The target is the sulfur carrier protein ThiS from Bacillaceae: MELLINGDKVEVPDSLTTVTSLLEHFGIDKKVVIVELNQTILEKKAHSETMISDRDKIEIVNFVGGG

The starting design was a 79-residue minibinder: PPPPVVVLGEEIIRLGSFVVRFVTEEDPDDGDKYVAVYLEDEDNGEFYELDRLFPLEKYPALIDVMKEILEELAEERRQ

Folding the sequences together gives this model.
């Protein structure tokens, strides 16, 4: 399936089902991130229940910096 | 030093050593209001900024998700 992730078109396996599975696919499921799906900020508890579909718009927002 | 953008307000949530700050700002270019999010770990002095501003209308959802993040960070610190 094709997704729009952070403004880029990205092809991912059709076997991915949930937002959690997408984060695991990119190896960022353990990072502190905020996920916005189709302009909706998702609660973290919803990641495992929220399905992704072809052409979904996803913003993955990171914390940057360091002390 | 140049002044920061216009800060309209600040809210803080805290759990354990972790502090989240929500700063409402006005963009001088378009006059729209945004929320900047900062995360601090007081135990090790680490400080982070969310790499994107959110429109103010997203503020309630942003508070909710950051509370979940705080709960997870505090739980992981204990493990």

The site centered on the tail of ThiS, Asn62 to Gly66, and the greasy surface beside it, formed by Val32, Ile34, Ile41, Val61 and Phe63. The binder paired its fourth strand with that tail and laid a helix alongside. Around the edges sat the target's charged Glu36, Glu43, Lys44 and Glu59. All structures and outcomes here come from a prediction model, and real binding may differ.

Round 1 changed the binder's Leu50Asn, Phe54Tyr and Val65Lys together, and scored far below the starting design, which remained the baseline. The original side chains, from the strand, the following loop and the helix, had between them covered the target's Ile34, Ile41, Val61 and Phe63. The variant found no reliable docking position. Putting polar groups against that surface was probably costly, though no single change can be blamed.

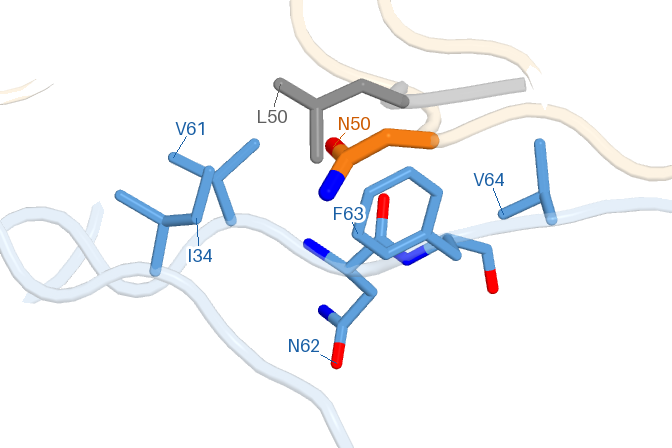
Leu50Asn laid onto the earlier pose near target Ile34, Val61 and Phe63, with the old side chain gray, the new one orange and target residues blue. Dashes in these pictures mark polar contacts in a single prediction; the text follows the consensus of the predictions, so the two can differ.

Round 2 tried Pro1Ser, which was predicted to bind more tightly and became the baseline. Neither residue at this end of the binder made lasting contact with ThiS, so the contacts don't explain the gain.

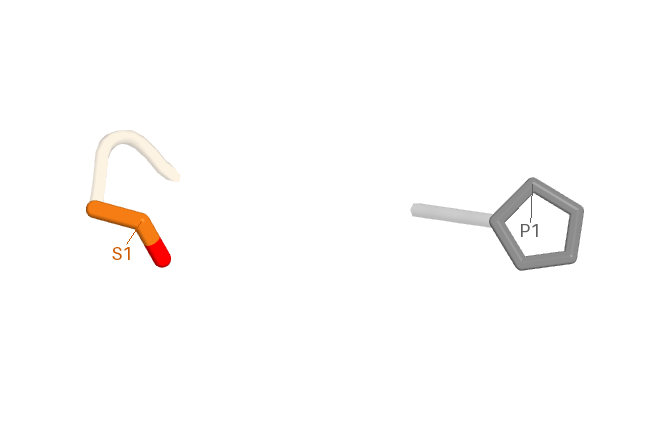
Pro1Ser, with the old binder laid onto the new pose and no target residue close enough to draw.

In round 3, Phe47Asp with Leu73Val scored far below the baseline. Phe47, on the pairing strand, had only grazed the target's tail, and Asp47 made a backbone hydrogen bond to Gly66. In the helix, shortening Leu73 gave up a faint contact with target Val32. Such small differences hardly account for the drop.

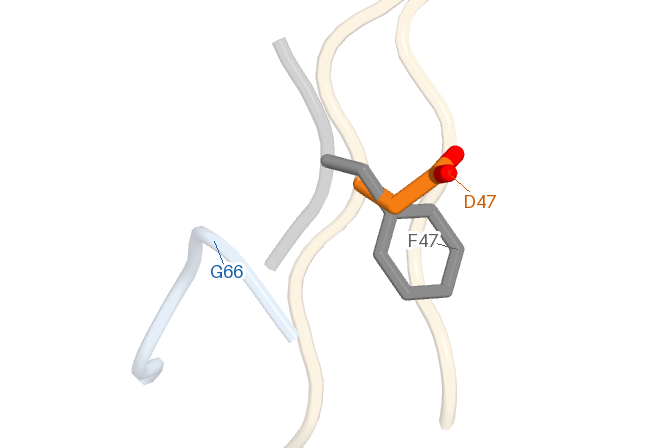
Phe47Asp beside target Gly66.

Round 4 paired Leu39Phe with Glu72Ala, and predicted binding was weaker. Position 39, on the third strand, touched target Phe63 either way. Ala72, however, lost the glutamate's salt bridge to target Lys44, and the binder's Ile69 slipped off that lysine too. The lost charge pair is the likelier cause, but it wasn't tested alone.

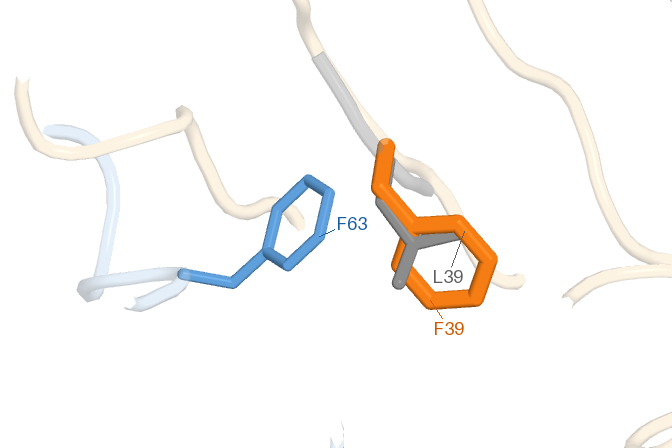
Leu39Phe beside target Phe63.

Tyr48Trp and Asp51Ala came next, in round 5, and together scored far below the baseline. Tyr48 had lain along the target's Phe63, Val64 and Gly65, while Asp51, just past the strand's end, had hydrogen bonded to Asn62 and touched Val64. With both replaced, the model could not place the binder confidently.

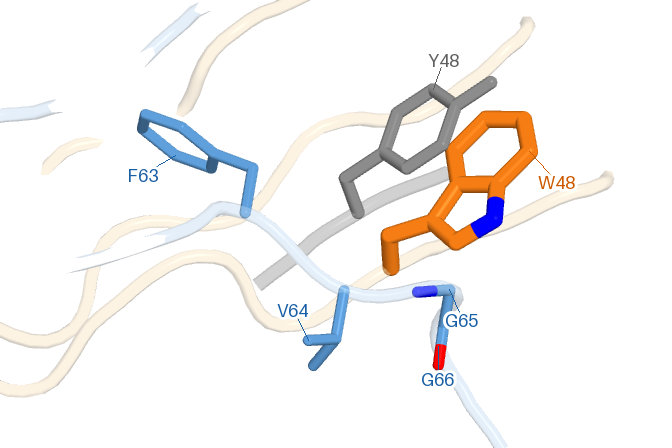
Tyr48Trp laid onto the earlier pose, along target Phe63 to Gly66.

Round 6 made Asp51Ala alone, and it too was predicted to bind far more weakly. Again there was no dependable pose, so this change was enough to explain the previous round. Alanine can still make backbone hydrogen bonds, which points to the aspartate side chain. It had reached the backbone of target Asn62, and may also have helped shape the binder's loop.

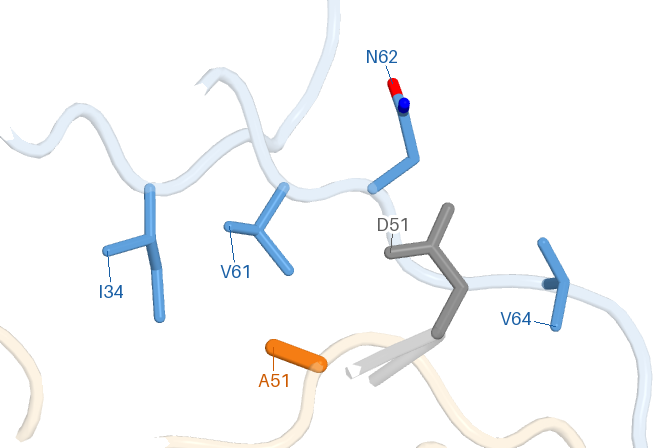
Asp51Ala laid onto the earlier pose, near target Val61, Asn62 and Val64.

Round 7 combined Tyr38Glu and Lys58Tyr, which scored below the baseline. Position 38 stayed clear of the target. Lys58, in the helix, had formed a salt bridge with target Glu36, hydrogen bonded to the backbone of Gln39 and leaned against Ile41. Tyrosine reached the same partners but offered Glu36 only a neutral hydrogen bond, suggesting that the charge mattered.

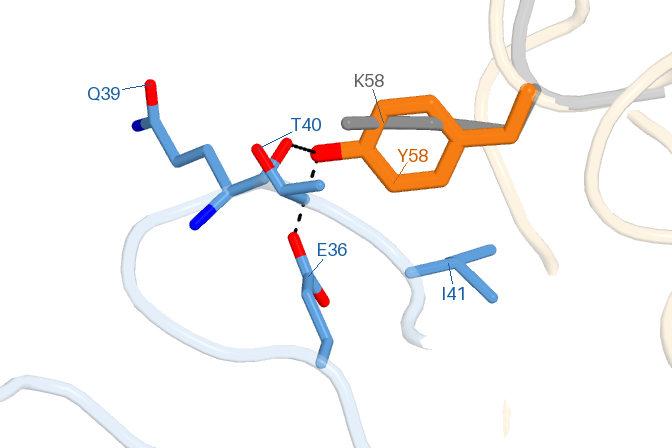
Lys58Tyr among target Glu36, Gln39 and Ile41.

Round 8 altered the helix with Met66Tyr, Glu68Thr and Ile69Phe, and predicted binding became much weaker. Met66 had rested on target Phe63, Glu68 had bonded to the backbone of Lys44 and Lys45, and Ile69 had touched Val32 and Lys44. No convincing complex emerged, leaving the three effects impossible to separate.

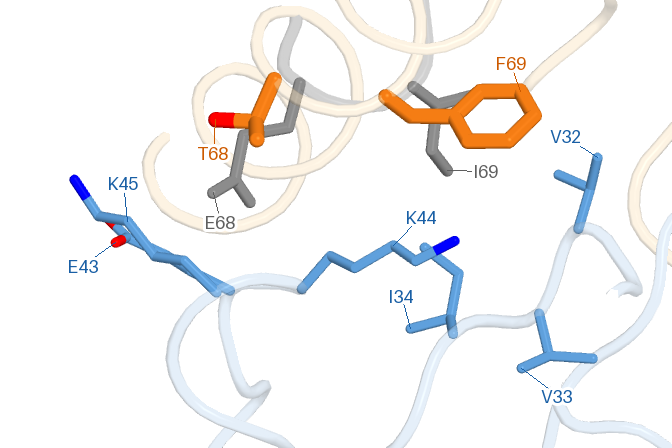
Ile69Phe and Glu68Thr near target Val32, Glu43, Lys44 and Lys45.

Glu68Tyr, on its own in round 9, scored below the baseline. It removed a close approach of like charges with target Glu43, but also the hydrogen bonds to the backbone of Lys44 and Lys45. Tyrosine merely rested against Lys44, and the binder's Ile69 lost contact with that residue. The hydrogen bonds apparently outweighed the repulsion.

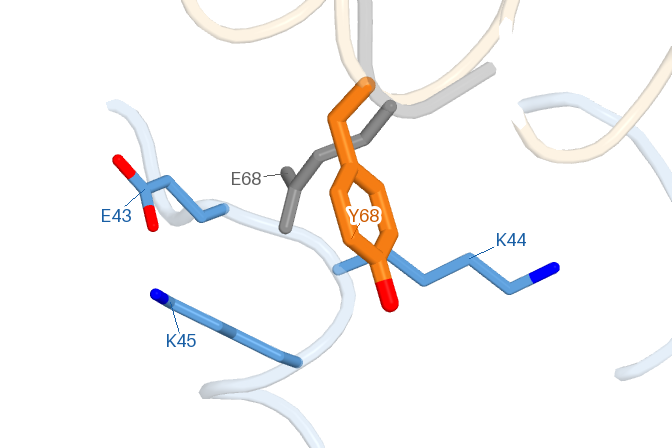
Glu68Tyr facing target Glu43, Lys44 and Lys45.

In round 10, Phe54Leu scored level with the baseline and was not kept. The loop's phenylalanine had covered target Ile41 and Val61, whereas leucine only brushed Glu36 and Ile41. The binder's Asp51 gained a hydrogen bond to target Asn62, which may have compensated.

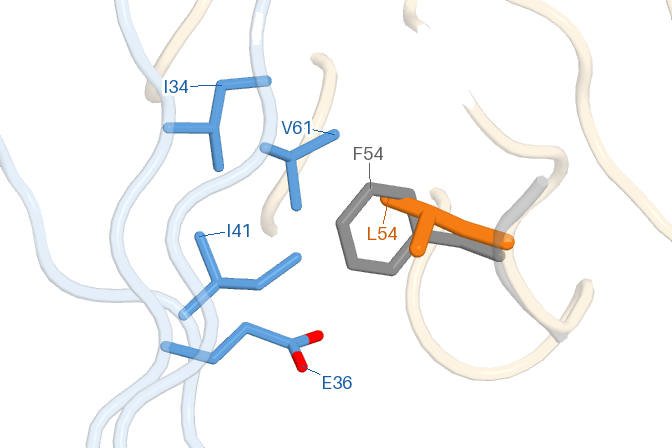
Phe54Leu among target Ile34, Glu36, Ile41 and Val61.

Round 11 tested Leu50Phe, and the design was predicted to bind far more weakly. The ring kept leucine's contacts with target Ile34, Val61 and Phe63, and added Asn62. Around it, though, the binder's Val37 lost Phe63, Tyr48 lost Val64, and Asp51 lost its side-chain bond to the Asn62 backbone. The extra bulk seems to have pried its neighbors away.

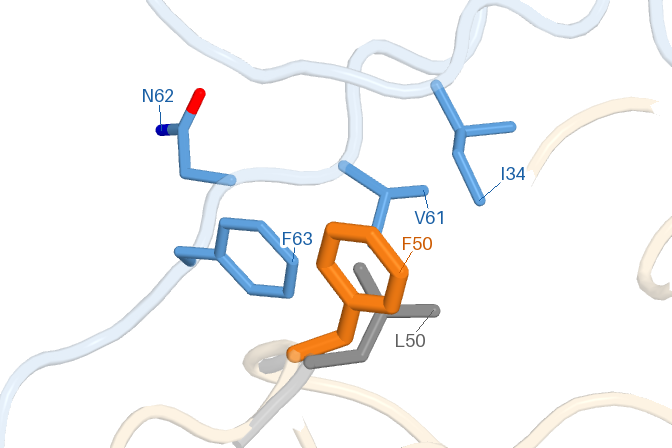
Leu50Phe against target Ile34, Val61, Asn62 and Phe63.

With Glu68Arg in round 12, the score fell below the baseline. A positive charge near target Glu43 might look attractive, but the arginine made no lasting contact, and the binder's Ile69 again let go of Lys44. Like tyrosine, arginine could not replace a carboxylate, which is well suited to accepting hydrogen bonds from backbone NH groups.

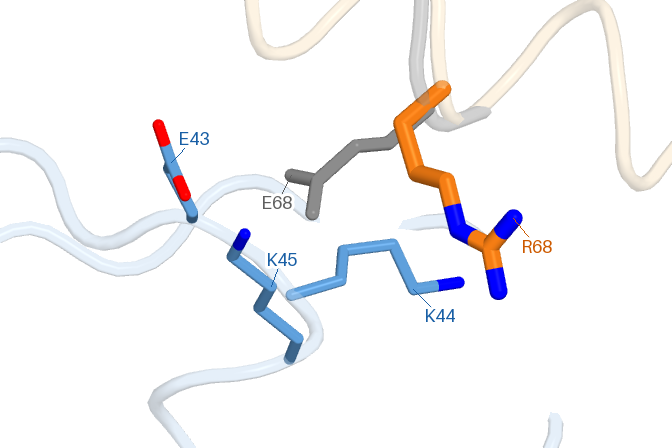
Glu68Arg facing target Glu43, Lys44 and Lys45.

Round 13 brought Lys58Met and weaker predicted binding. Methionine kept the greasy contact with target Ile41 but lost both the salt bridge to Glu36 and the hydrogen bond to Gln39. Because this change came alone, it makes a cleaner case for lysine's charged tip.

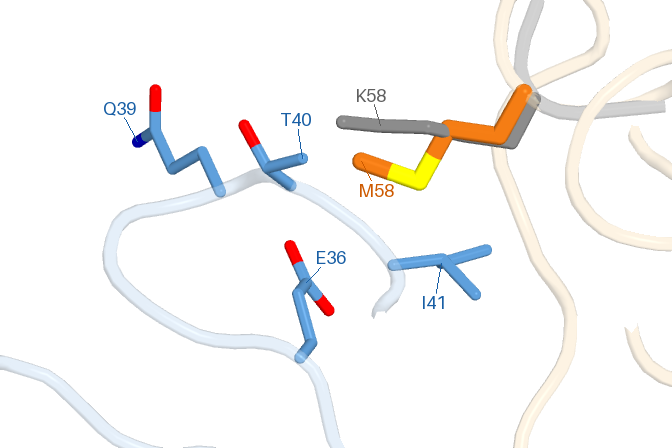
Lys58Met among target Glu36, Gln39 and Ile41.

In round 14, Glu46Arg and Ile69Tyr scored above the baseline, and both were carried forward. Position 46 had no lasting contact before or after. Tyr69 kept isoleucine's contacts with target Val32 and Lys44 and added a hydrogen bond to the backbone of Val33. The binder's Phe54 and Leu62 also reached Ile34, and Leu73 settled against Val32, although Asp51 kept only its backbone bond to Asn62. The tyrosine is the plausible source of the gain, but neither change was isolated.

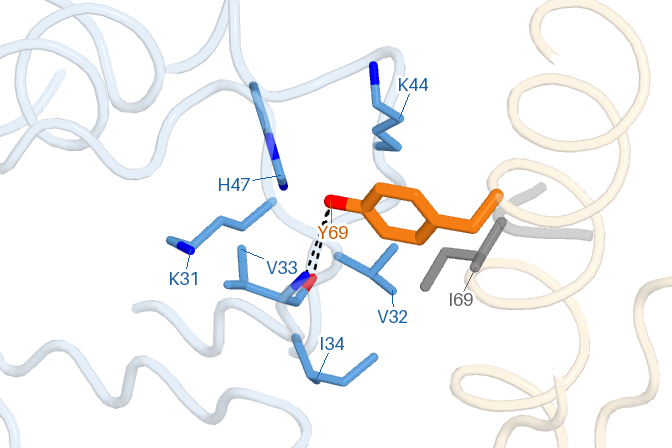
Ile69Tyr near target Val32, Val33 and Lys44.

Round 15 joined Asp51Ala to Asp64Arg and landed far below the new baseline. Arginine could in principle have relieved the repulsion between the helix's Asp64 and target Glu43, but with no trustworthy pose its effect is unknown. Asp51Ala had already been disruptive alone. Since this baseline lacked the aspartate's side-chain bond to target Asn62, a role in shaping the loop may be the better explanation.

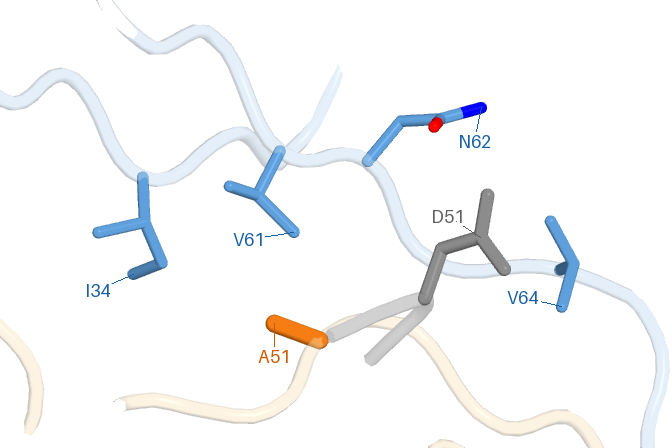
Asp51Ala laid onto the earlier pose, beside target Asn62 and Val64.

Round 16 introduced Val5Tyr, Phe47Val and Tyr48Trp, a set that was predicted to bind more tightly and became the baseline. Position 5 made no lasting contact. Val47 lost the ring's contact with target Gly66 but kept the backbone hydrogen bond, and valine generally suits strands. Trp48 extended tyrosine's coverage of Phe63 through Gly65 to include Gly66. The binder's Arg46 now touched Gly66 too, while Leu73 left Val32. A broad ring should suit the flat, exposed backbone of glycines, though the credit belongs to the set.

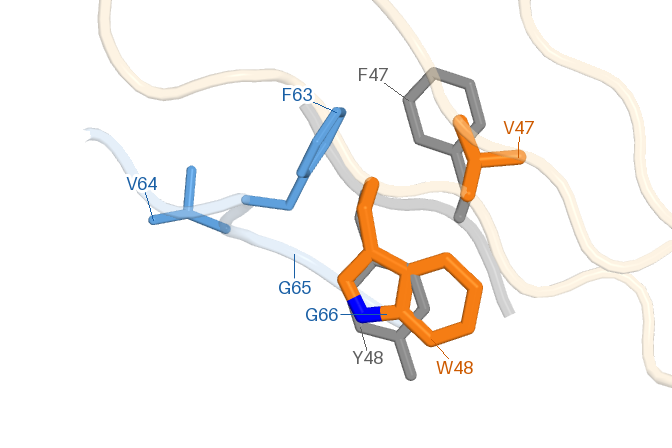
Tyr48Trp and Phe47Val along target Phe63 to Gly66.

Tyr38Phe, Leu53Pro and Lys67Met, in round 17, left the score about where it was, and the baseline stood. Either ring at position 38 only skimmed target Phe63, and the other two positions stayed off the target, so the interface was little altered.

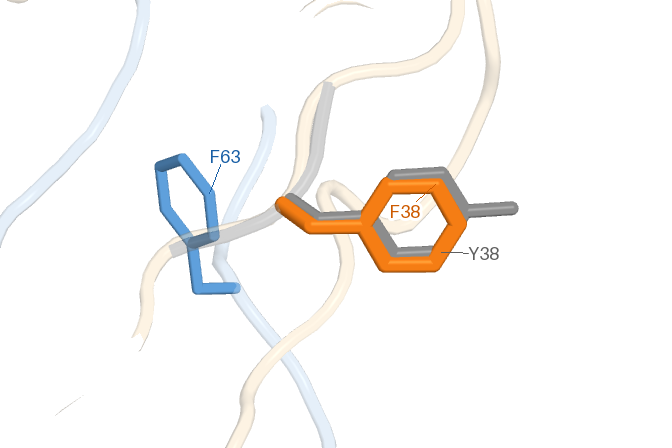
Tyr38Phe near target Phe63.

Round 18's Val20Ser made no real difference to predicted binding and was set aside. This position on the second strand lay away from ThiS. A new contact between the binder's Leu39 and target Val32 brought no clear benefit.

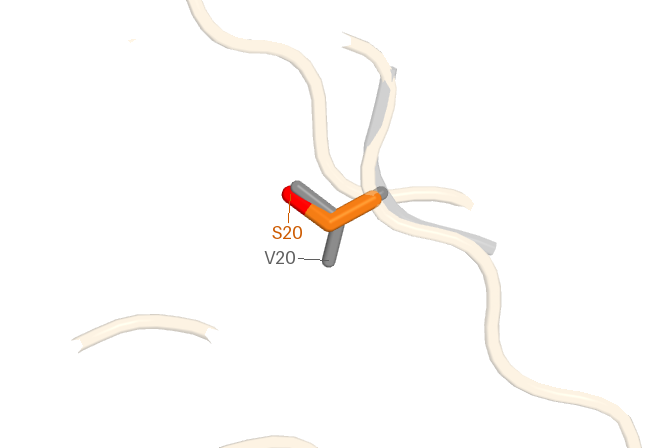
Val20Ser, with no target residue close enough to draw.

Round 19 combined Lys58Tyr with Tyr69Asn and scored far below the baseline. Tyr58 traded the salt bridge with target Glu36 for a hydrogen bond and lost the bond to Gln39. Asn69 still touched Val32 and hydrogen bonded to Lys44, but no longer bonded to the Val33 backbone. The binder's Leu73 regained Val32, while Phe54 lost Ile34. Both changes removed a polar anchor, and both may have contributed.

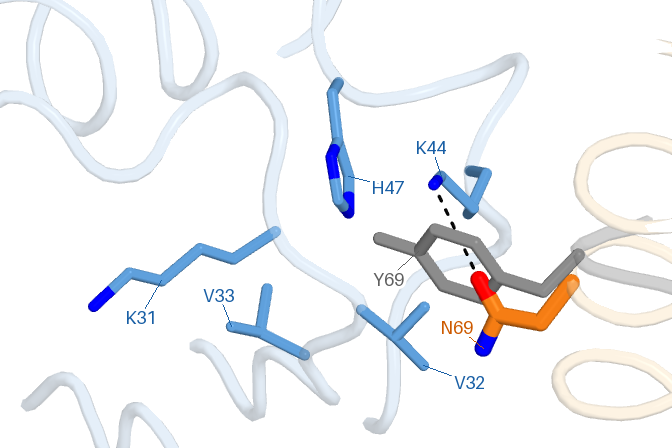
Tyr69Asn near target Val32, Val33 and Lys44.

The best design was the one from round 16, carrying Pro1Ser, Val5Tyr, Glu46Arg, Phe47Val, Tyr48Trp and Ile69Tyr. It scored far above the start, with a confidently modelled interface.

Its sequence was: SPPPYVVLGEEIIRLGSFVVRFVTEEDPDDGDKYVAVYLEDEDNGRVWELDRLFPLEKYPALIDVMKEYLEELAEERRQ

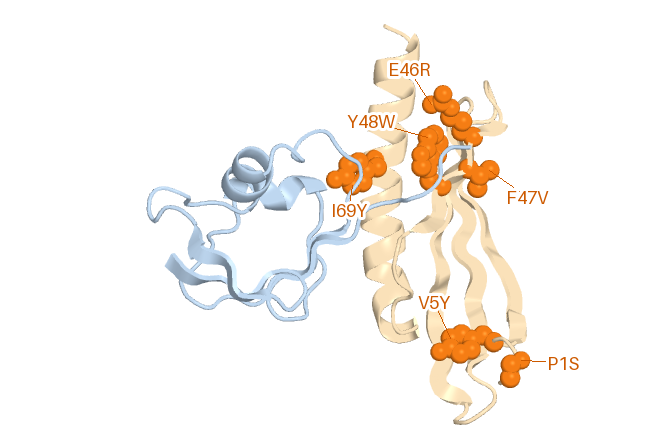
The final complex, with the target pale blue, the binder pale orange and the side chains that differ from the start as orange spheres.

For this target, the predictions favor a binder that pairs with the ThiS tail through the backbone of its residues 47, 49 and 51, with aspartate at 51 and a broad aromatic at 48. They favor leucine at binder position 50, among the target's Ile34, Val61 and Phe63, surrounded by hydrophobic side chains at binder positions 37, 39, 54, 62, 65 and 66. Position 54 tolerated leucine as well as phenylalanine.

At the rim, the predictions favor the binder's Lys58 against target Glu36, and Glu68 against the backbone of Lys44 and Lys45. With less direct evidence, they also favor binder Tyr69 reaching the target's Val33 backbone and Glu72 pairing with Lys44. Binder Arg52 bridged target Glu36 and Glu59 in the best design, but was never varied. The things to avoid are extra bulk at binder position 50, alanine at 51, a neutral residue at 58 and, probably, polar groups on the greasy patch. It also pays to check what a residue holds before replacing it over a nearby like charge, since every variant that gave up Glu68 scored below its baseline.